# Changing a nanobody against a Paenibacillus CBS domain-containing protein

Target, a CBS domain-containing protein from Paenibacillus: MTTTAISTDLKLADLMRPAPIVYDHHTCRQALRLMFEHPESKCLVLCNPVDEPVGLLMSEMFFLKVSGRFGMDTFYKEPAMKLAHKAPLTVDITTAPHTVLAMAMDRHPMQQNDCIIVTDGGKLAGAVYVADLLALQ

Starting nanobody, numbered sequentially along the chain: EVQLVESGGGLVQTGDSLRLSCAASGSIDFSGPLAWFRQAPGKQRELVARVSSGGSTSYADFAKVRFTISRDTAKQTVYLQMSSLRPEDTAVYYCAVLDIDFDYWGQGTQVTVSS

The predicted pose of the binder on its target:
């Protein structure tokens, strides 16, 4: 059996996972609660009112910034968008997984493990994790 | 002022087990999302374990298999059961309780694991 042949049959739709959505009116407190209600997700995706992605929050880094008394005093009332990565890697659902991995690894080293946003017709479809792409190789 | 109080920490040896408890000094609803996180000297805080209001859990890689988060809604307490402890688990452990109206961040309890 060749694992390479099996890997090339997979599509992003087979690999992507649901991602919780944060909208313009959501505060950092609301986003933090959403993060805690979705322990299976490594990220939150910020979308405009028509469900087009406009930013990314990686759960661990977001927690680091907003947790504890300091985070409550500094960020809880602020829009979640303020802390979001505004130019996350975003790909169409038809993009081949090996192409997505190449694009992901071409990012800045500090962002190489960030989730990849998947769109269908410009609207959020899900997120793909770099570790899942690496496991196909 | 209502506060979360962690207990059950202490000095233990490699391989030991420990159960951390987290309870409130007053009335707090433990039916929402709960978490344990830790901070070792010179390191950033890190999530250890989370449980959603619906009961779904997630664990950091270092905690999988060895640690279990649980809640007892009747006692309004959250637990972290730790087994097979290692020196690298040495840290201050904190609980967090996200109530609908307010989020509570604990004071911390020291866990020290000797060789």
């Amino acid at each position: 059996m060749t694992t390479t042949a099996i890997s090339t049959d997979l599509k992003l739709a087979d690999l992507m996972r649901p991602a919780p959505i944060v909208y313009d009116h959501h505060t950092c407190r609301q986003a933090l609660r959403l993060m805690f209600e979705h322990p299976e997700s490594k990220c939150l995706v910020l979308c405009n009112p028509v469900d087009e992605p406009v930013g990314l929050l990686m759960s661990e880094m977001f927690f680091l910034k907003v947790s504890g008394r300091f985070g409550m005093d500094t960020f809880y009332k602020e829009p979640a968008m303020k802390l979001a990565h505004k130019a996350p890697l975003t790909v169409d659902i038809t993009t081949a997984p090996h192409t997505v991995l190449a694009m992901a690894m071409d990012r800045h080293p500090m962002q190489q493990n960030d989730c990849i946003i998947v769109t269908d017709g410009g609207k959020l479809a899900g997120a793909v994790y770099v570790a899942d792409l690496l496991a196909l190789q | 002022e209502v506060q979360l109080v962690e207990s059950g920490g202490g000095l233990v040896q490699t391989g030991d087990s420990l159960r951390l408890s987290c309870a409130a000094s007053g009335s707090i609803d433990f039916s929402g999302p709960l978490a344990w996180f830790r901070q070792a000297p010179g390191k950033q805080r890190e999530l250890v374990a989370r449980v959603s209001s619906g009961g779904s859990t997630s664990y950091a890689d270092f905690a999988k298999v060895r640690f279990t988060i649980s809640r007892d809604t009747a006692k309004q307490t959250v637990y972290l059961q730790m087994s097979s402890l290692r020196p690298e688990d040495t840290a201050v452990y904190y609980c967090a309780v996200l109530d609908i109206d307010f989020d509570y961040w604990g004071q911390g309890t020291q866990v020290t694991v000797s060789s």

All structures and binding outcomes described here were computed, and none was measured.

## S52N, S58A and D103N

With S52N, S58A and D103N, the binder was predicted to bind far worse than the starting design. Its CDR2 residues Ser52 and Ser58 had rested against target Pro39, while Asp103 in CDR3 formed a salt bridge with target Arg29 and a hydrogen bond with Tyr76. The variant docked differently: Asn52 met target Phe70, Asn103 met target His85, and Ala58 had no lasting partner. Losing the charge may have loosened an anchor, but that change was not isolated.

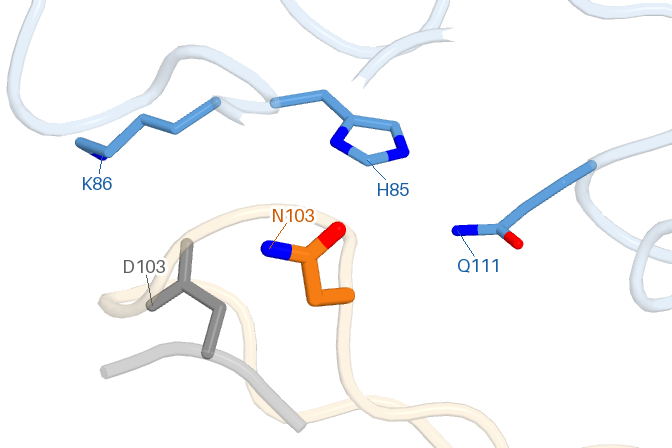
D103N near target His85, Lys86 and Gln111, with the old binder laid onto the new pose, the old side chain gray, the new one orange and target residues blue. Dashes in these pictures mark polar contacts in a single prediction; only those that persist from model to model count as bonds in the text.

## S56I

As a variant of the starting design, S56I was a stronger predicted binder. This CDR2 position lay against target Pro39 both before and after the change. Isoleucine offers more nonpolar surface than serine, which probably suited the proline ring better. S56I was carried forward.

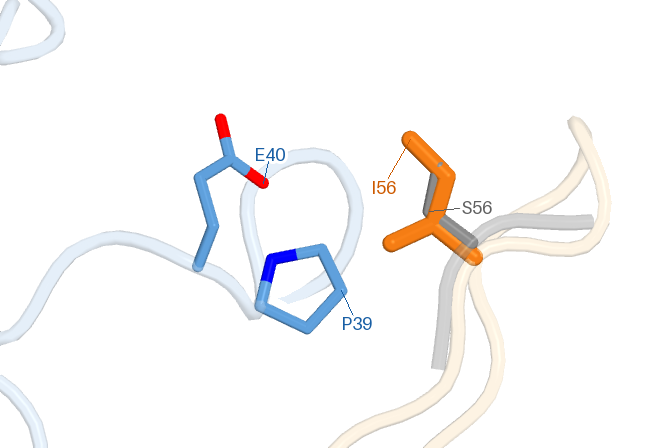
S56I beside target Pro39 and Glu40.

## S53K, G54S and I56V

Next came S53K, G54S and I56V, all in CDR2, and predicted affinity fell sharply below that of the best design so far. Binder Ser53 had hydrogen-bonded to target Glu37 through both backbone and side chain, Gly54 had grazed that glutamate, and Ile56 had leaned on target Pro39. Lysine might seem a natural partner for glutamate, but the variant could not be placed reliably, leaving no evidence for such a pairing.

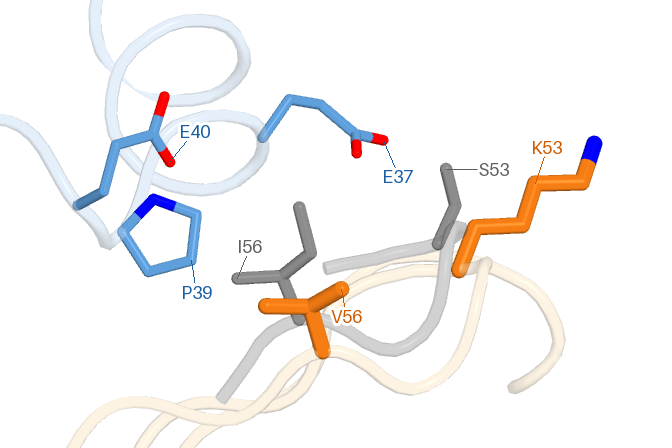
I56V and S53K laid onto the earlier design's pose, near target Glu37, Pro39 and Glu40.

## L34S, S58G and I100E

Once L34S, S58G and I100E were made, the binder was predicted to bind better. Position 34 in CDR1 still only brushed target Phe36. Gly58 gave up serine's hydrogen bond to the target Pro39 backbone, and position 100 in CDR3 traded a backbone hydrogen bond to target Arg29 for a faint contact with Arg33.

Elsewhere, binder Phe37 gained packing against target Phe36 and Ser67, binder Arg50 shifted from target Phe36 to Phe63, and binder Arg45 lost its hydrogen bonds to the target. The interface may have settled into a better fit, and glutamate may have complemented the nearby arginines, but no single change could be credited. All three joined S56I in the best design so far.

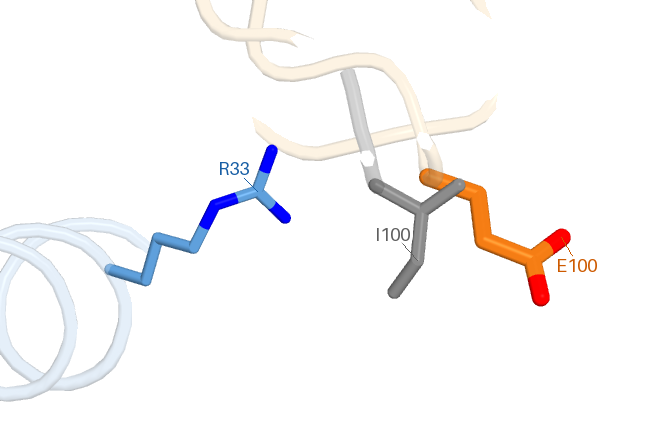
I100E beside target Arg33.

## R50F, G58M and D103S

The variant carrying R50F, G58M and D103S was a far weaker predicted binder, with no dependable placement on the target. Binder Arg50 in CDR2 had hydrogen-bonded to the target backbone at Met35, Pro39 and Ser41, while binder Asp103 had paired with target Arg29 and Arg33. Phenylalanine's side chain cannot donate those hydrogen bonds, and serine cannot form salt bridges. Methionine also added bulk near target Pro39, so any of the three could have contributed.

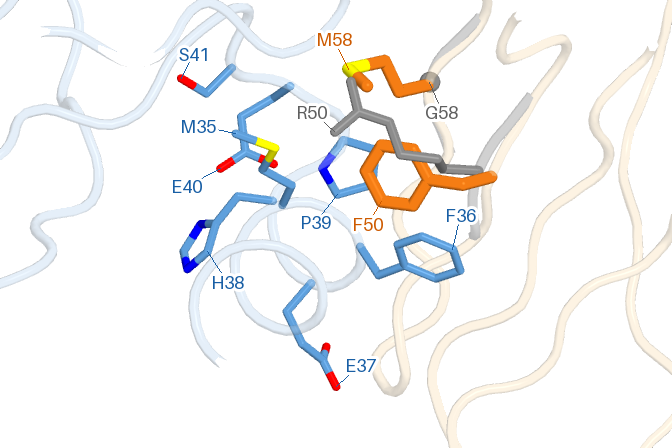
R50F and G58M laid onto the earlier design's pose, alongside target Met35 through Ser41.

## G55D, T57P and D101Y

G55D, T57P and D101Y were tried together, and computed affinity worsened. In CDR2, position 55 still had no steady partner and position 57 still skimmed target Pro39. In CDR3, position 101 remained at the fringe of target Arg29. These contacts did not explain the loss, although replacing glycine and introducing proline could have restricted the loop's shape.

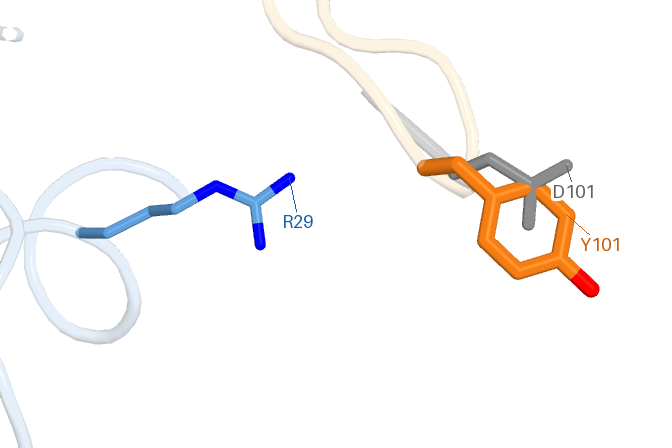
D101Y beside target Arg29.

## S52F

With S52F alone, the binder was expected to bind far worse. Its Ser52 had nestled against target Glu37 and Pro39, whereas the phenylalanine variant found no convincing binding position. The likeliest reading was that a space suited to serine could not hold an aromatic ring.

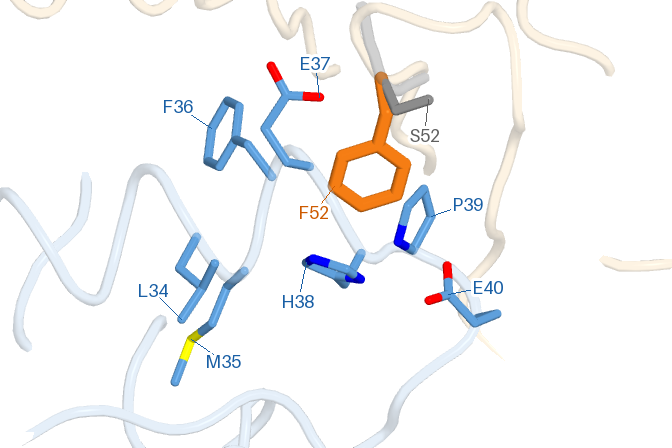
S52F laid onto the earlier design's pose, alongside target Leu34 through Glu40.

## I56S, G58S and D101K

As a variant of the best design so far, I56S with G58S and D101K was a weaker predicted binder. Binder Ser56 still touched target Pro39, Ser58 recovered its packing and hydrogen bond there, and the backbone of Lys101 gained a hydrogen bond to target Arg29. Added hydrogen bonds thus did not guarantee improvement. Losing isoleucine's nonpolar surface, or placing a positive charge near arginine, may have outweighed them.

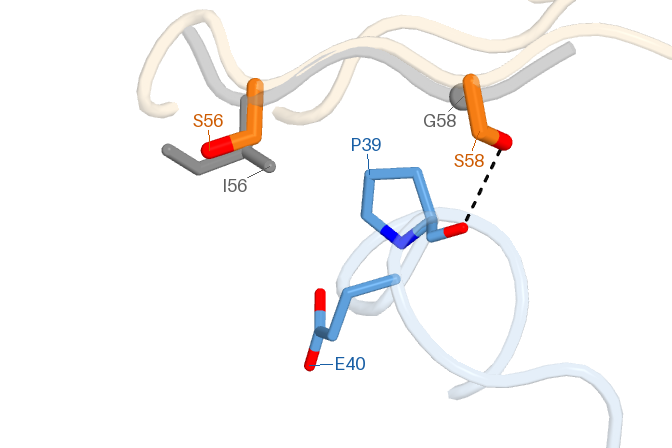
I56S and G58S beside target Pro39 and Glu40.

## L98F

L98F followed, and modelled affinity declined. Leu98 in CDR3 had packed against both target Arg33 and Phe36, but phenylalanine kept only Phe36. Binder Phe37 also lost target Phe36 and Ser67, and binder Arg50 moved from target Phe63 back to Phe36. Although other contacts formed, the larger, more rigid side chain seemed to undo part of the earlier repacking.

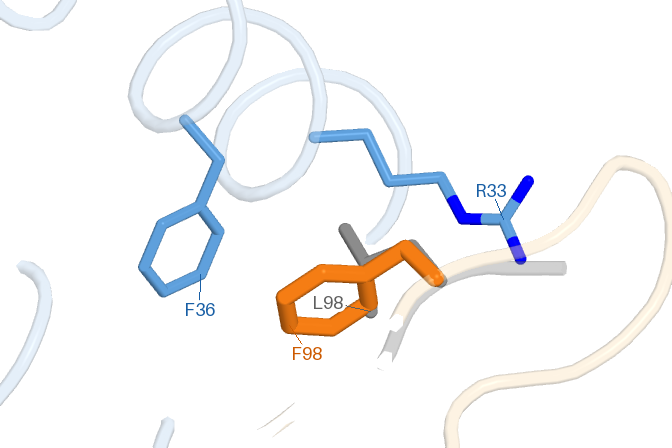
L98F beside target Arg33 and Phe36.

## A96D, L98Q and F102Y

When A96D, L98Q and F102Y were made in CDR3, the binder was predicted to bind far worse. Its Asp96 still met target Phe36, and Gln98 still met target Arg33 and Phe36, but charged or polar groups now stood where nonpolar ones had been. Shielding such groups from water against an aromatic ring was probably costly. Position 102 also left target Met72 and only grazed Arg29.

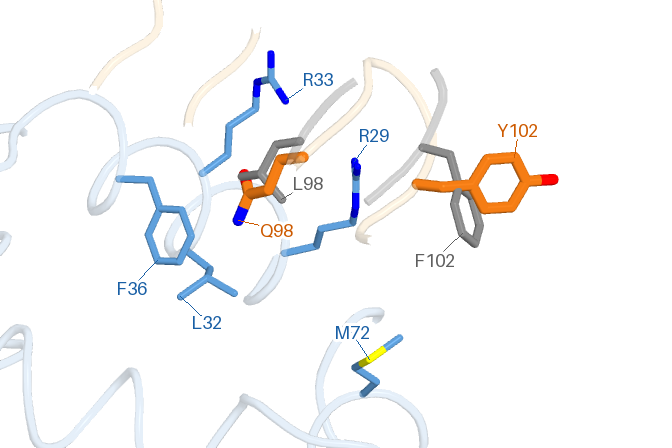
L98Q and F102Y among target Arg29, Leu32, Arg33, Phe36 and Met72.

## P33F, I56S and F102Y

The combination of P33F, I56S and F102Y gave a much weaker predicted binder whose docking was uncertain. Binder Pro33 in CDR1 had fitted against target Phe36 and Glu37, Ile56 against target Pro39, and Phe102 against target Met72. Added bulk at the first site or added polarity at the others could have been responsible.

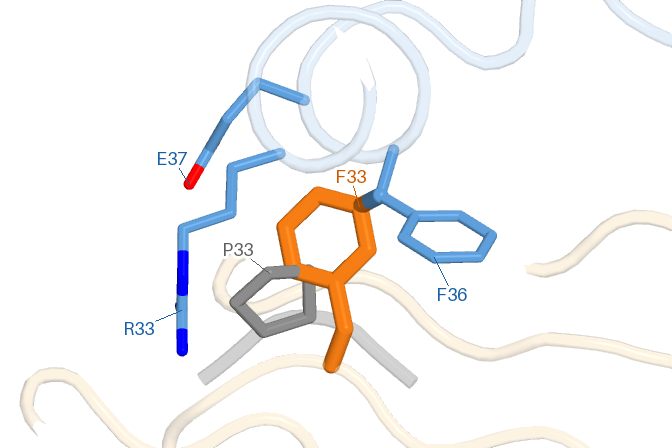
P33F beside target Arg33, Phe36 and Glu37.

## D101E, F102W and D103R

D101E, F102W and D103R went in together, and predicted affinity dropped steeply. Position 101 stayed marginal, while Trp102 lay against target Tyr76 instead of Met72. Binder Arg103 reached Met72 but lacked aspartate's salt bridges to target Arg29 and Arg33 and its hydrogen bond to Tyr76. Binder Phe37 and Arg50 lost some packing too. Reversing the charge beside the target's arginines was a plausible cause, though it was not tested alone.

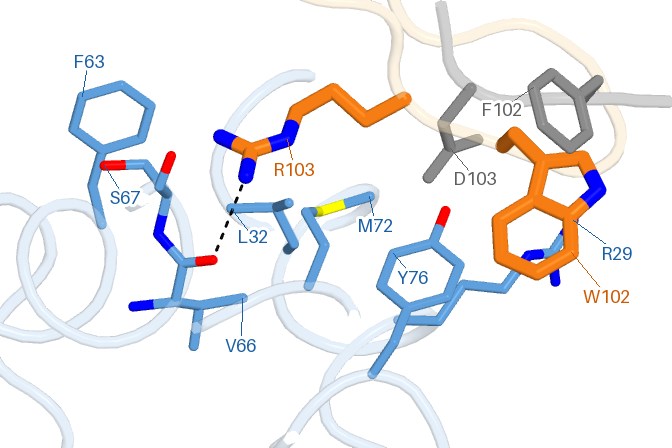
D103R and F102W among target residues including Arg29, Met72 and Tyr76.

## S52I, G58E and D101L

With S52I, G58E and D101L, the binder was expected to bind far worse, and no trustworthy complex emerged. Its Ser52 had sat against target Glu37 and Pro39, whereas Gly58 and Asp101 had made only glancing contacts. Crowding at position 52 would agree with S52F, although the other changes may have added to the loss.

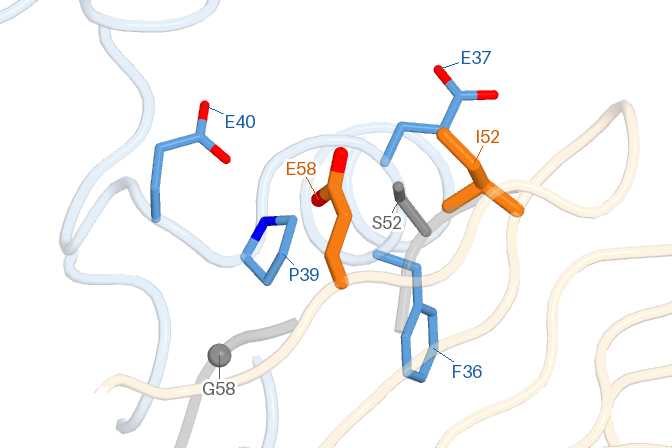
S52I and G58E near target Phe36, Glu37, Pro39 and Glu40.

## R50Y

As a single change to the best design so far, R50Y produced a far weaker predicted binder. Tyrosine packed against target Phe36 and Pro39 and kept a hydrogen bond to the Pro39 backbone, but lost those to Met35 and Ser41. Binder Phe37 and Ala96 also parted from target Phe36. A lone hydroxyl apparently could not replace arginine's guanidinium group, which can donate to several backbone carbonyls at once.

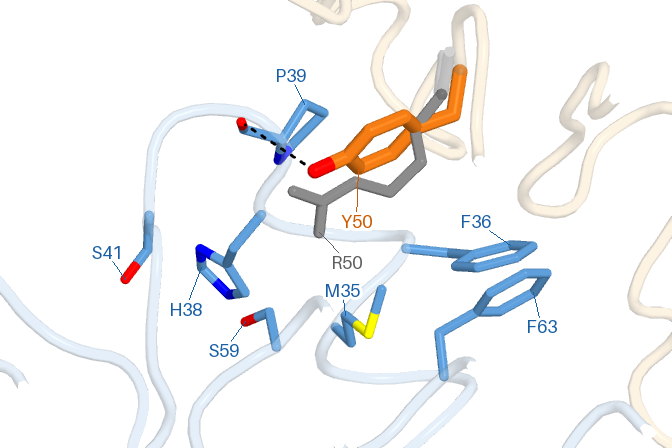
R50Y among target residues including Met35, Phe36, Pro39, Ser41 and Phe63.

## P33E, L98W and F102Y

P33E, L98W and F102Y were combined, and computed affinity worsened greatly. Binder Pro33 and Leu98 had both rested on target Phe36, and Phe102 on target Met72. The variant's placement was too uncertain to reveal new contacts. Excess bulk at position 98 would echo L98F, and binder Glu33 might have repelled target Glu37.

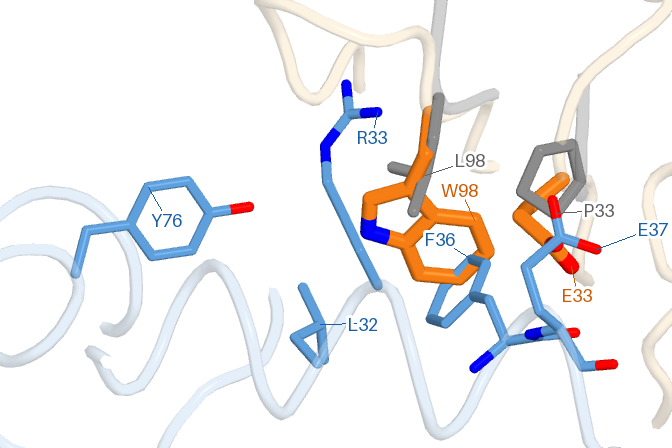
L98W and P33E laid onto the earlier design's pose, near target Leu32, Arg33, Phe36, Glu37 and Tyr76.

## The design with L34S, S56I, S58G and I100E

The best design overall carried L34S, S56I, S58G and I100E. It was predicted to bind far better than the start, and its interface was modelled with confidence.

Its sequence: EVQLVESGGGLVQTGDSLRLSCAASGSIDFSGPSAWFRQAPGKQRELVARVSSGGITGYADFAKVRFTISRDTAKQTVYLQMSSLRPEDTAVYYCAVLDEDFDYWGQGTQVTVSS

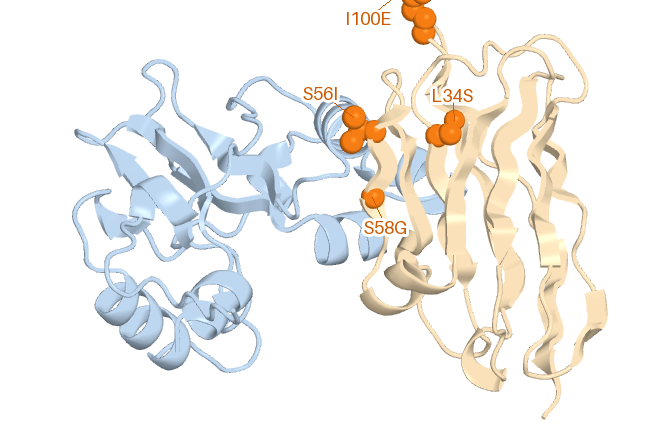
The whole final complex, with the target pale blue, the binder pale orange and the side chains that differ from the start as orange spheres.

## What this target wants from a binder

The predictions favored arginine at binder position 50, donating hydrogen bonds to the target backbone at Met35, Pro39 and Ser41. Nearby, they favored a small Ser52 and a nonpolar Ile56 against target Pro39. They also preferred leucine to phenylalanine at position 98, against target Arg33 and Phe36. Single changes supported each of these preferences.

Combined changes gave less direct support to an acidic Asp103 facing target Arg29 and Arg33, Ser53 bonding to target Glu37, compact nonpolar Pro33 and Ala96 on target Phe36, and Phe102 on target Met72. Binder Ser34, Gly58 and Glu100 were favored as a group. The framework residues Phe37, Leu47 and Trp105 supplied further hydrophobic packing but were never varied.

The predictions argued against aromatic replacements at binder positions 50, 52 and 98 and, more tentatively, against removing the negative charge at 103 or putting polar side chains at 96 and 98.